The target is dihydroneopterin aldolase from Naegleria: MPPYSLHDNQVSTSSSSERRNIASIGVLEHRVNCIIGVNPEERVNTQDILIDIEVQYDISQAAASDNVVDTFSYVDLRDLATELATTRKYQLLETFCVEFIDRVEKDYISKGVLSCFIQIKKPEVMKTTKYPYVALKRNFVQF

The starting antibody Fv (heavy chain H: and light chain L:, each numbered sequentially, with target residues left unprefixed): VH: QVQLVQSGGGLVKPGGSLRLSCAASGFTVSKYRMSWIRQAPGKGLEWVSDIDPGSGETEYADFVKGRLTISRDNVKNSMYLHMNSLRVEDTAVYYCARFEWPDDVWGQGTLVTVSA VL: EIVMTQSPGTLSLSPGETATLSCRASQMLKYKVVAWYQQRRGQAPRLLIYGASKRATDTPDRFRGSGSGTDFILTISRLEPEDFAVYYCQYRTGSTITFGQGTKLEIK

Computed backbone of the complex, before any changes:
């Protein structure tokens, strides 16, 4: 049984048309004040959350053309997270993560988005822990 | 294909009660923020009430608390506005809506007339 | 409790002109969760703009939203006959929804 070899993969990719430029784009520790959580005090009092987002996407066309129409913006990711956090009253961080990623997939897969990662941190809820968190990553396509 | 179909309006005397119905098709009502909005004749839009996706938590405008109650039936995929102690100033067209940017969905509206 | 105040109350213009509709919040809005709705006579409202500046599904590109803080603007270029309607701005939180009182755009 032969071992896995990176050289075999490199030899099989001899076509230059197969090269892809995959970029990561996102925001770190985007702060939003919102209603989130299951505890009774959380249902009536806002709290800050910190949101980390990372999307991987194919930038080959945007980089080749230098055309803003062919690109994707971390401002769009930030704005979507803010919209969902401030217009919904999520009980579970998991629900927020799933709905955010669903929305990114729906809205941006046609722009070459390959994956989405989101992490939501609650810095205000624990004395002995810096913050609890939930993180979710979904790959929309293999790459 | 996605739509909200409303029913249950009509004429009622002051102090009376009425139930408005809003049936959804093409989507699951419990997965969206669902709202009631009203519009008095010749007037603007006024938010009445919300029911939250999943949890079913409710919110009400200050003017309707205690008299109007929103509810959701997930089996029938429908939303309701239970109206009690109605007043003449409650006369309006009542809309149900699914509020989800960028794709809000509105029902056709149901007229409620409160008159002696 | 945020009040959204629209101006003017009525705007009279002709097809082909540009309309500018204003919506002012009673206090600074930290987040741009503002929308614009169109209501044609006898119809339910229709979402046009969300997030202050993003066009909703099937909104023509002649509709443009802008603004932040307390002042929000809807601009409608090259007015078509079907654009003569009532327009509402909306501010939305997880707990409440507030509409402006409306601006009637009528044919001159």
């Amino acid at each position: 049984m032969p071992p896995y070899s990176l050289h075999d993969n490199q030899v099989s990719t001899s076509s230059s048309s197969e090269r892809r430029n995959i970029a990561s784009i996102g925001v770190l520790e985007h702060r939003v004040n919102c209603i989130i959580g299951v505890n009774p005090e959380e249902r009536v009092n806002t709290q800050d959350i910190l949101i980390d987002i990372e999307v991987q996407y194919d930038i080959s066309q945007a980089a080749a053309s230098d055309n803003v129409v062919d690109t994707f913006s971390y401002v769009d990711l930030r704005d979507l997270a803010t919209e969902l956090a401030t217009t919904r009253k999520y009980q579970l961080l998991e629900t927020f993560c799933v709905e955010f990623i669903d929305r990114v997939e729906k809205d941006y897969i046609s722009k070459g988005v390959l994956s989405c990662f989101i992490q939501i941190k609650k810095p205000e809820v624990m004395k002995t822990t810096k913050y609890p968190y939930v993180a979710l990553k979904r790959n929309f396509v293999q790459f | 294909q996605v739509q909200l179909v409303q029913s249950g309006g009509g004429l009622v005397k002051p102090g009376g009660s009425l139930r408005l119905s809003c049936a959804a098709s093409g989507f699951t009502v419990s997965k969206y923020r669902m709202s009631w909005i009203r519009q008095a004749p010749g007037k603007g839009l006024e938010w009445v009430s919300d029911i939250d996706p999943g949890s079913g938590e409710t919110e009400y405008a200050d003017f309707v608390k205690g008299r109007l109650t929103i509810s959701r039936d997930n089996v029938k995929n429908s939303m309701y506005l239970h109206m009690n102690s109605l007043r003449v100033e409650d006369t309006a067209v009542y809309y149900c809506a699914r509020f989800e940017w960028p794709d809000d969905v509105w029902g056709q509206g149901t007229l409620v007339t409160v008159s002696a | 409790e945020i009040v959204m105040t629209q101006s003017p109350g009525t705007l009279s213009l002709s097809p082909g002109e540009t309309a500018t509709l204003s919506c002012r919040a009673s206090q600074m809005l930290k987040y741009k969760v503002v929308a614009w709705y169109q209501q044609r006579r006898g119809q339910a409202p229709r979402l046009l703009i969300y997030g202050a500046s993003k066009r909703a599904t099937d909104t023509p590109d002649r509709f443009r939203g802008s603004g932040s803080g307390t002042d929000f603007i809807l601009t409608i270029s090259r007015l078509e006959p079907e654009d003569f309607a009532v327009y509402y701005c909306q501010y939305r939180t997880g707990s409440t929804i507030t509409f402006g009182q409306g601006t009637k755009l009528e044919i001159k």

All structures and outcomes here are computed by a model, and none has been tested experimentally.

Q: What does H:D52->E/H:S55->R do? Both lie in CDR-H2, where H:D52 grazes K89 and H:S55 rests against Q91.

A: Predicted affinity decreases sharply, and the starting design stays. No reliable pose emerges, though arginine may be unwelcome so near the positive R43 and K89.

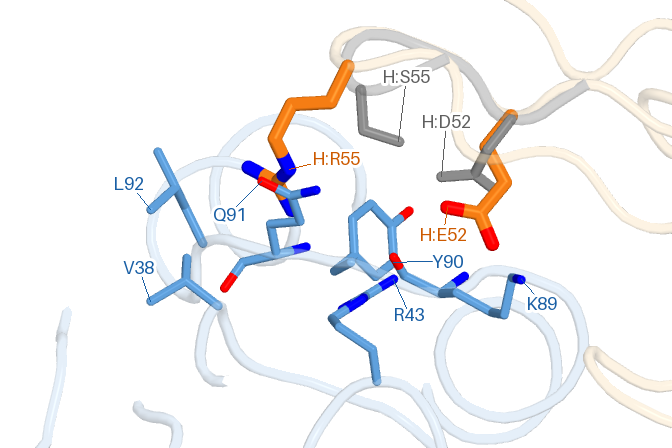
H:D52->E/H:S55->R overlaid on the earlier pose near R43, K89 and Q91, with old side chains gray, new ones orange and the target blue. The close-ups each come from a single predicted structure, whose polar contacts are dashed; the description keeps to bonds found in a majority of the models.

Q: How does H:E59->Q/L:Y31->F/L:R92->Y fare? H:E59 forms a salt bridge with K89, and L:R92 leans on T87. L:Y31, in CDR-L1, packs against V32, T82 and T86 and hydrogen-bonds to the N33 backbone.

A: The step is computed to be strongly unfavorable and is dropped. The model cannot place this variant with confidence. Losing the glutamate's charge and the tyrosine's hydroxyl could both contribute.

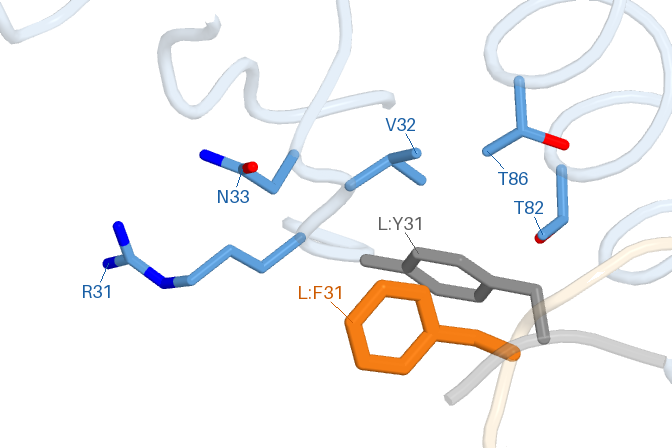
L:Y31->F overlaid on the earlier pose beside V32, N33, T82 and T86.

Q: What about H:E100->D/L:Y31->D? H:E100, in CDR-H3, pairs with R88, while L:Y31 lies over V32, T82 and T86.

A: This is expected to reduce affinity greatly, so the start still leads. The binding pose is uncertain. Aspartate might fall short of R88, and it is a poor substitute for a ring on an uncharged patch.

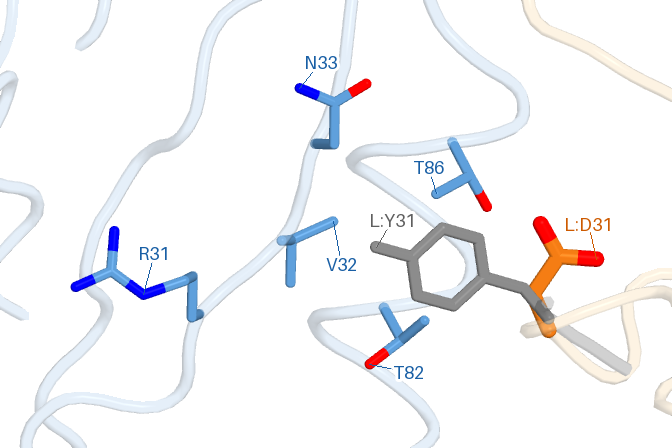
L:Y31->D overlaid on the earlier pose near V32, N33, T82 and T86.

Q: What follows from L:T93->N/L:G94->A in CDR-L3? L:T93 brushes T86 and T87, and L:G94 makes a backbone-to-backbone hydrogen bond with T86.

A: Predicted affinity increases, making this the best design so far. L:A94 keeps the bond and adds packing against T87 and K89, while L:N93 remains peripheral. H:D52 gains a hydrogen bond to the K89 backbone, H:P53 meets R88, and H:E100 meets R103. The added methyl plausibly improves the fit, although neither swap is tested alone.

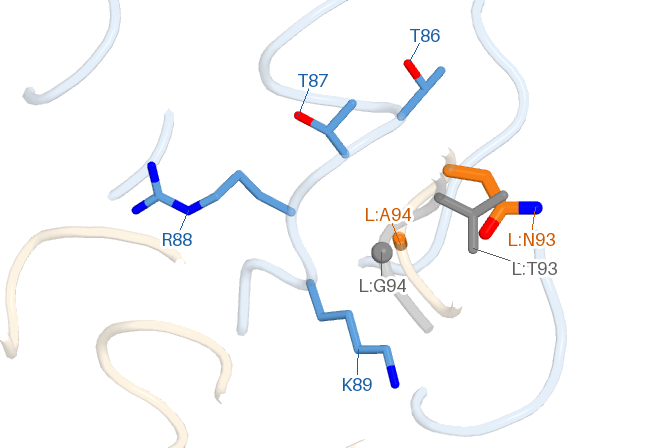
L:T93->N/L:G94->A beside T86, T87, R88 and K89.

Q: What happens with H:R33->K/H:D52->E/H:W101->D? H:R33 and H:D52 hydrogen-bond to the backbones of T87 and K89, respectively. H:W101 packs against E83, and its backbone bonds to R103.

A: The combination is computed to be favorable and is carried forward. The hydrogen bonds survive, H:K33 and H:E52 both pack against R88, and H:E52 adds a salt bridge to it. A closer grip on this basic loop may outweigh placing H:D101 beside the like-charged E83. Evidently H:E52, also present in the first step, can be accommodated.

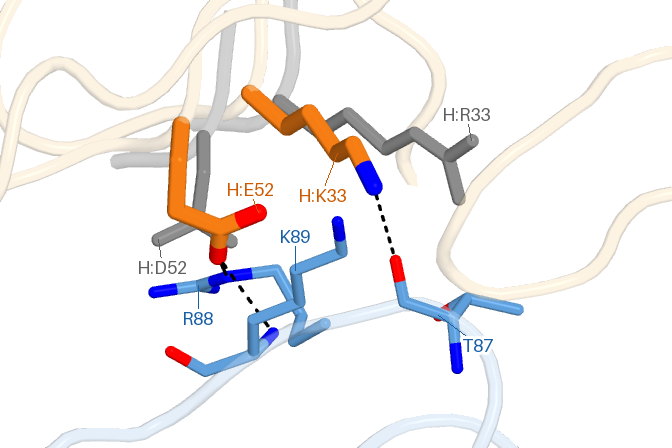
H:R33->K/H:D52->E next to T87, R88 and K89.

Q: Where does H:K31->I/H:D103->N/L:Y31->D lead? H:K31 skims R88 and E99, H:D103 forms a salt bridge with K106, and L:Y31 holds its patch around V32.

A: Predicted affinity decreases steeply, and the swaps are discarded. There is no trustworthy pose to inspect. L:Y31->D is again a suspect, but so is removing the charge that pairs with K106.

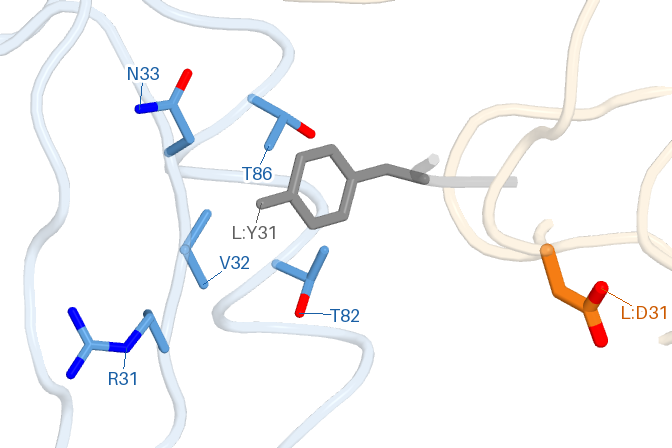
L:Y31->D overlaid on the earlier pose by V32, N33, T82 and T86.

Q: What comes of H:S55->R/H:E100->D? H:S55 touches Q91, and H:E100 now forms its salt bridge with R103.

A: The pair is expected to reduce affinity markedly and is set aside. The model finds no convincing pose. Each swap has appeared in an earlier setback, but never alone, so either the bulky positive charge or the shortened acid could be responsible.

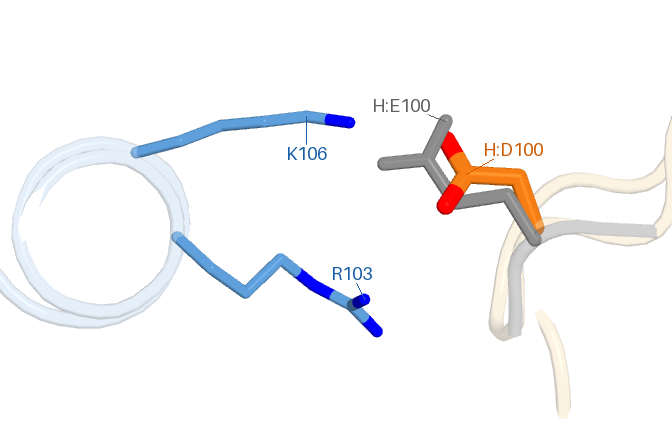
H:E100->D overlaid on the earlier pose near R103 and K106.

Q: How about H:D101->Y/H:P102->G in CDR-H3? H:D101 sits against E83 with its backbone bonded to R103, which H:P102 only grazes.

A: This step is expected to enhance affinity and becomes the best design so far. H:Y101 packs against D79, L80, E83 and R103, hydrogen-bonds to the D76 backbone, and bonds through its own backbone to E83 and R103. H:E100 shifts its salt bridge to R88 and gains a backbone bond to R103. Tyrosine probably relieves repulsion while covering more of the helical surface. H:G102 makes no lasting contact but may let the loop adjust.

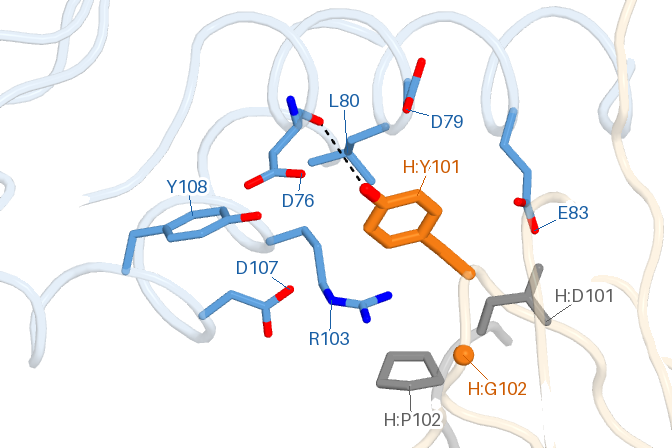
H:D101->Y/H:P102->G among D76, D79, L80, E83 and R103.

Q: What does H:Y32->E/H:K33->H/L:K54->N bring? In CDR-H1, H:Y32 brushes R88, while H:K33 packs against it and bonds to the T87 backbone. L:K54, in CDR-L2, forms salt bridges with D76 and D79.

A: It is computed to be unfavorable and is not kept. H:H33 still meets R88 but loses the T87 bond, and neither H:E32 nor L:N54 holds a steady contact. H:E100 and H:Y101 also lose polar contacts. The lysines likely supply reach and charge that their replacements lack.

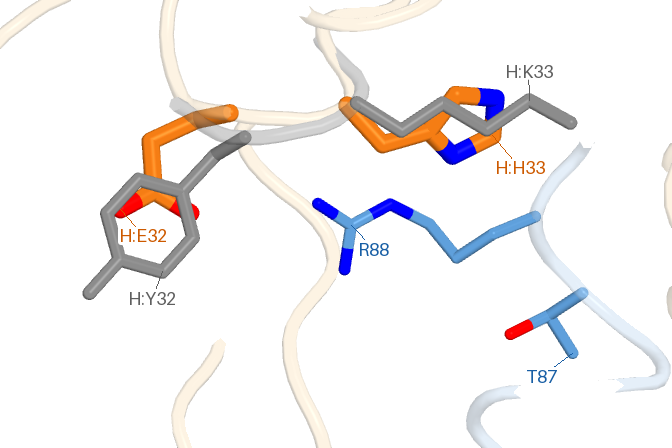
H:Y32->E/H:K33->H near T87 and R88.

Q: And H:G54->D/L:Y31->F? H:G54 lies just within reach of Q91, and L:Y31 offers its ring to V32, T82 and T86 and a hydrogen bond to N33.

A: Predicted affinity decreases, leaving the best design so far in place. L:F31 preserves the packing but loses the N33 bond, and H:D54 lands near the negative E99. Either could account for the decline, which comes despite H:E100 regaining its R103 salt bridge.

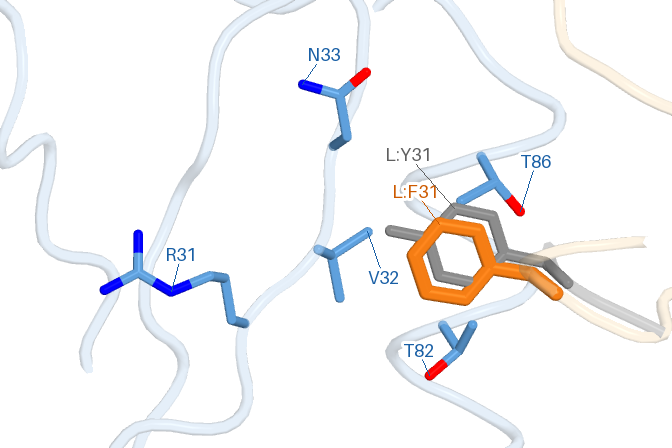
L:Y31->F against V32, N33, T82 and T86.

Q: What is the effect of H:E57->Q/H:E59->W? These CDR-H2 glutamates form salt bridges with R43 and K89, respectively.

A: The change is computed to be highly unfavorable and is rejected. H:Q57 hardly reaches R43, and H:W59 packs against K89 without pairing with its charge. A new hydrogen bond from L:S95 to K89 does not compensate. This basic region seems to need negative partners more than extra bulk.

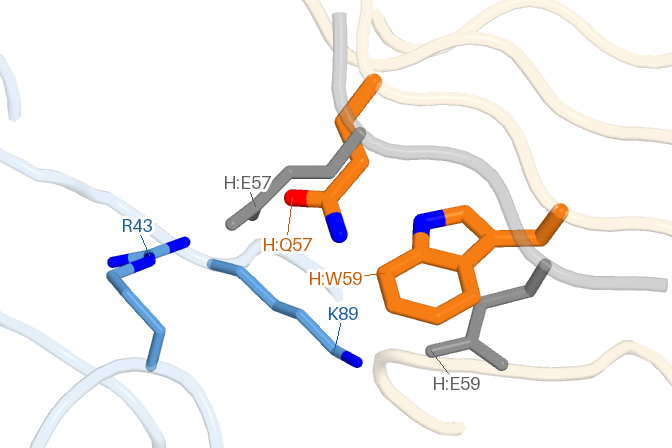
H:E57->Q/H:E59->W facing R43 and K89.

Q: How does H:E52->N/H:E57->F/H:E100->G turn out? H:E52 lies against R88 and K89, H:E57 pairs with R43, and H:E100 pairs with R88.

A: A large decrease in predicted affinity rules it out. No dependable pose is found, but stripping acids from a positive surface is a plausible cause.

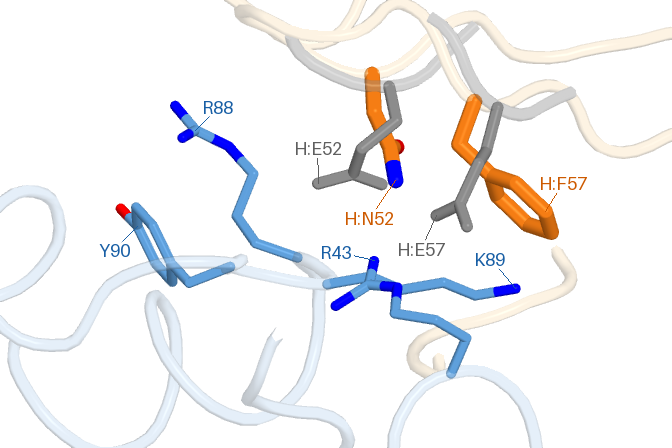
H:E52->N/H:E57->F overlaid on the earlier pose near R43, R88 and K89.

Q: What results from H:S55->E/L:N93->E? H:S55 rests on Q91, and L:N93 lightly touches T86 and T87.

A: The step is expected to reduce affinity and is not adopted. H:E55 gains a hydrogen bond to Q91, and L:E93 stays marginal. L:R92 and L:S95 gain hydrogen bonds too, while L:A94 loses its packing on T87. These contacts do not clearly explain the result.

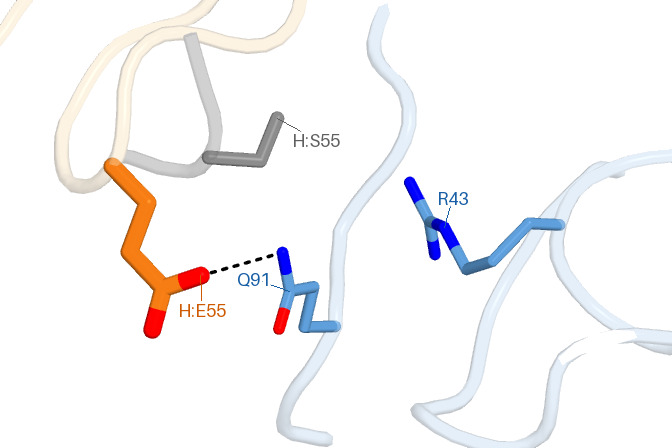
H:S55->E beside R43 and Q91.

Q: What does H:K33->L/H:E52->D/L:A94->G do? H:K33 engages T87 and R88, H:E52 engages R88 and K89, and L:A94 packs against T87 and K89 while bonding to T86.

A: Predicted affinity decreases substantially, so none of the swaps stays. H:L33 has no stable contact, H:D52 only skims the loop, and L:G94 retains just its backbone bond. H:E100 and H:Y101 lose contacts as well. Loosening the hold on T87 through K89 appears to unsettle the neighboring CDR-H3.

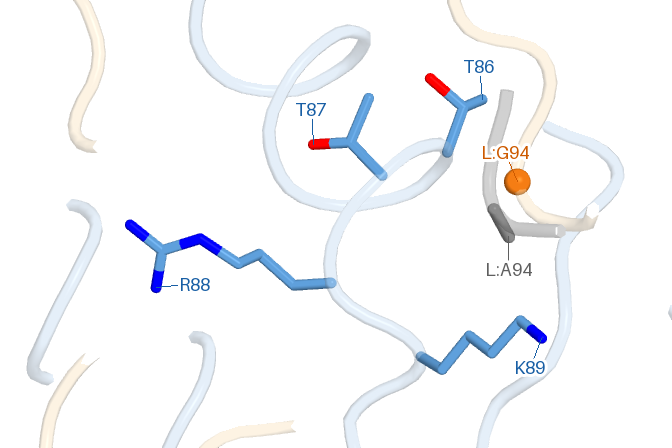
L:A94->G next to T86, T87, R88 and K89.

The best design overall comes from the eighth step and carries H:R33->K/H:D52->E/H:W101->Y/H:P102->G/L:T93->N/L:G94->A. Its interface is modelled with confidence, and its predicted affinity is far above that of the start.

Its sequence is: VH: QVQLVQSGGGLVKPGGSLRLSCAASGFTVSKYKMSWIRQAPGKGLEWVSDIEPGSGETEYADFVKGRLTISRDNVKNSMYLHMNSLRVEDTAVYYCARFEYGDDVWGQGTLVTVSA VL: EIVMTQSPGTLSLSPGETATLSCRASQMLKYKVVAWYQQRRGQAPRLLIYGASKRATDTPDRFRGSGSGTDFILTISRLEPEDFAVYYCQYRNASTITFGQGTKLEIK

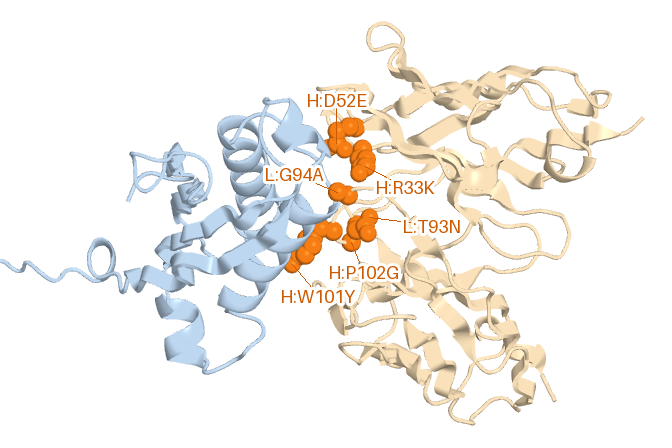
The whole final complex, with the target pale blue, the binder pale orange and side chains that differ from the start as orange spheres.

Q: What does this target want from a binder?

A: The predictions favor matching its charges region by region. Glutamates at H:52, H:57, H:59 and H:100 face R43, R88 and K89, and H:D103 pairs with K106. The acidic helix takes positive partners, with L:K54 at D76 and D79 and L:R92 at E83.

They also favor tyrosines that both pack and hydrogen-bond: H:Y101 along D76 to E83, and L:Y31 at V32, N33, T82 and T86. Around T86 to K89, the preferred fit combines a long donor, lysine, at H:33 with a small alanine at L:94.

Designs are predicted to fare worse when they neutralize or shorten the interface glutamates, replace L:Y31, put arginine or glutamate at H:55, or set an acid beside E99. Because every step combines swaps, these preferences for individual positions remain inferences.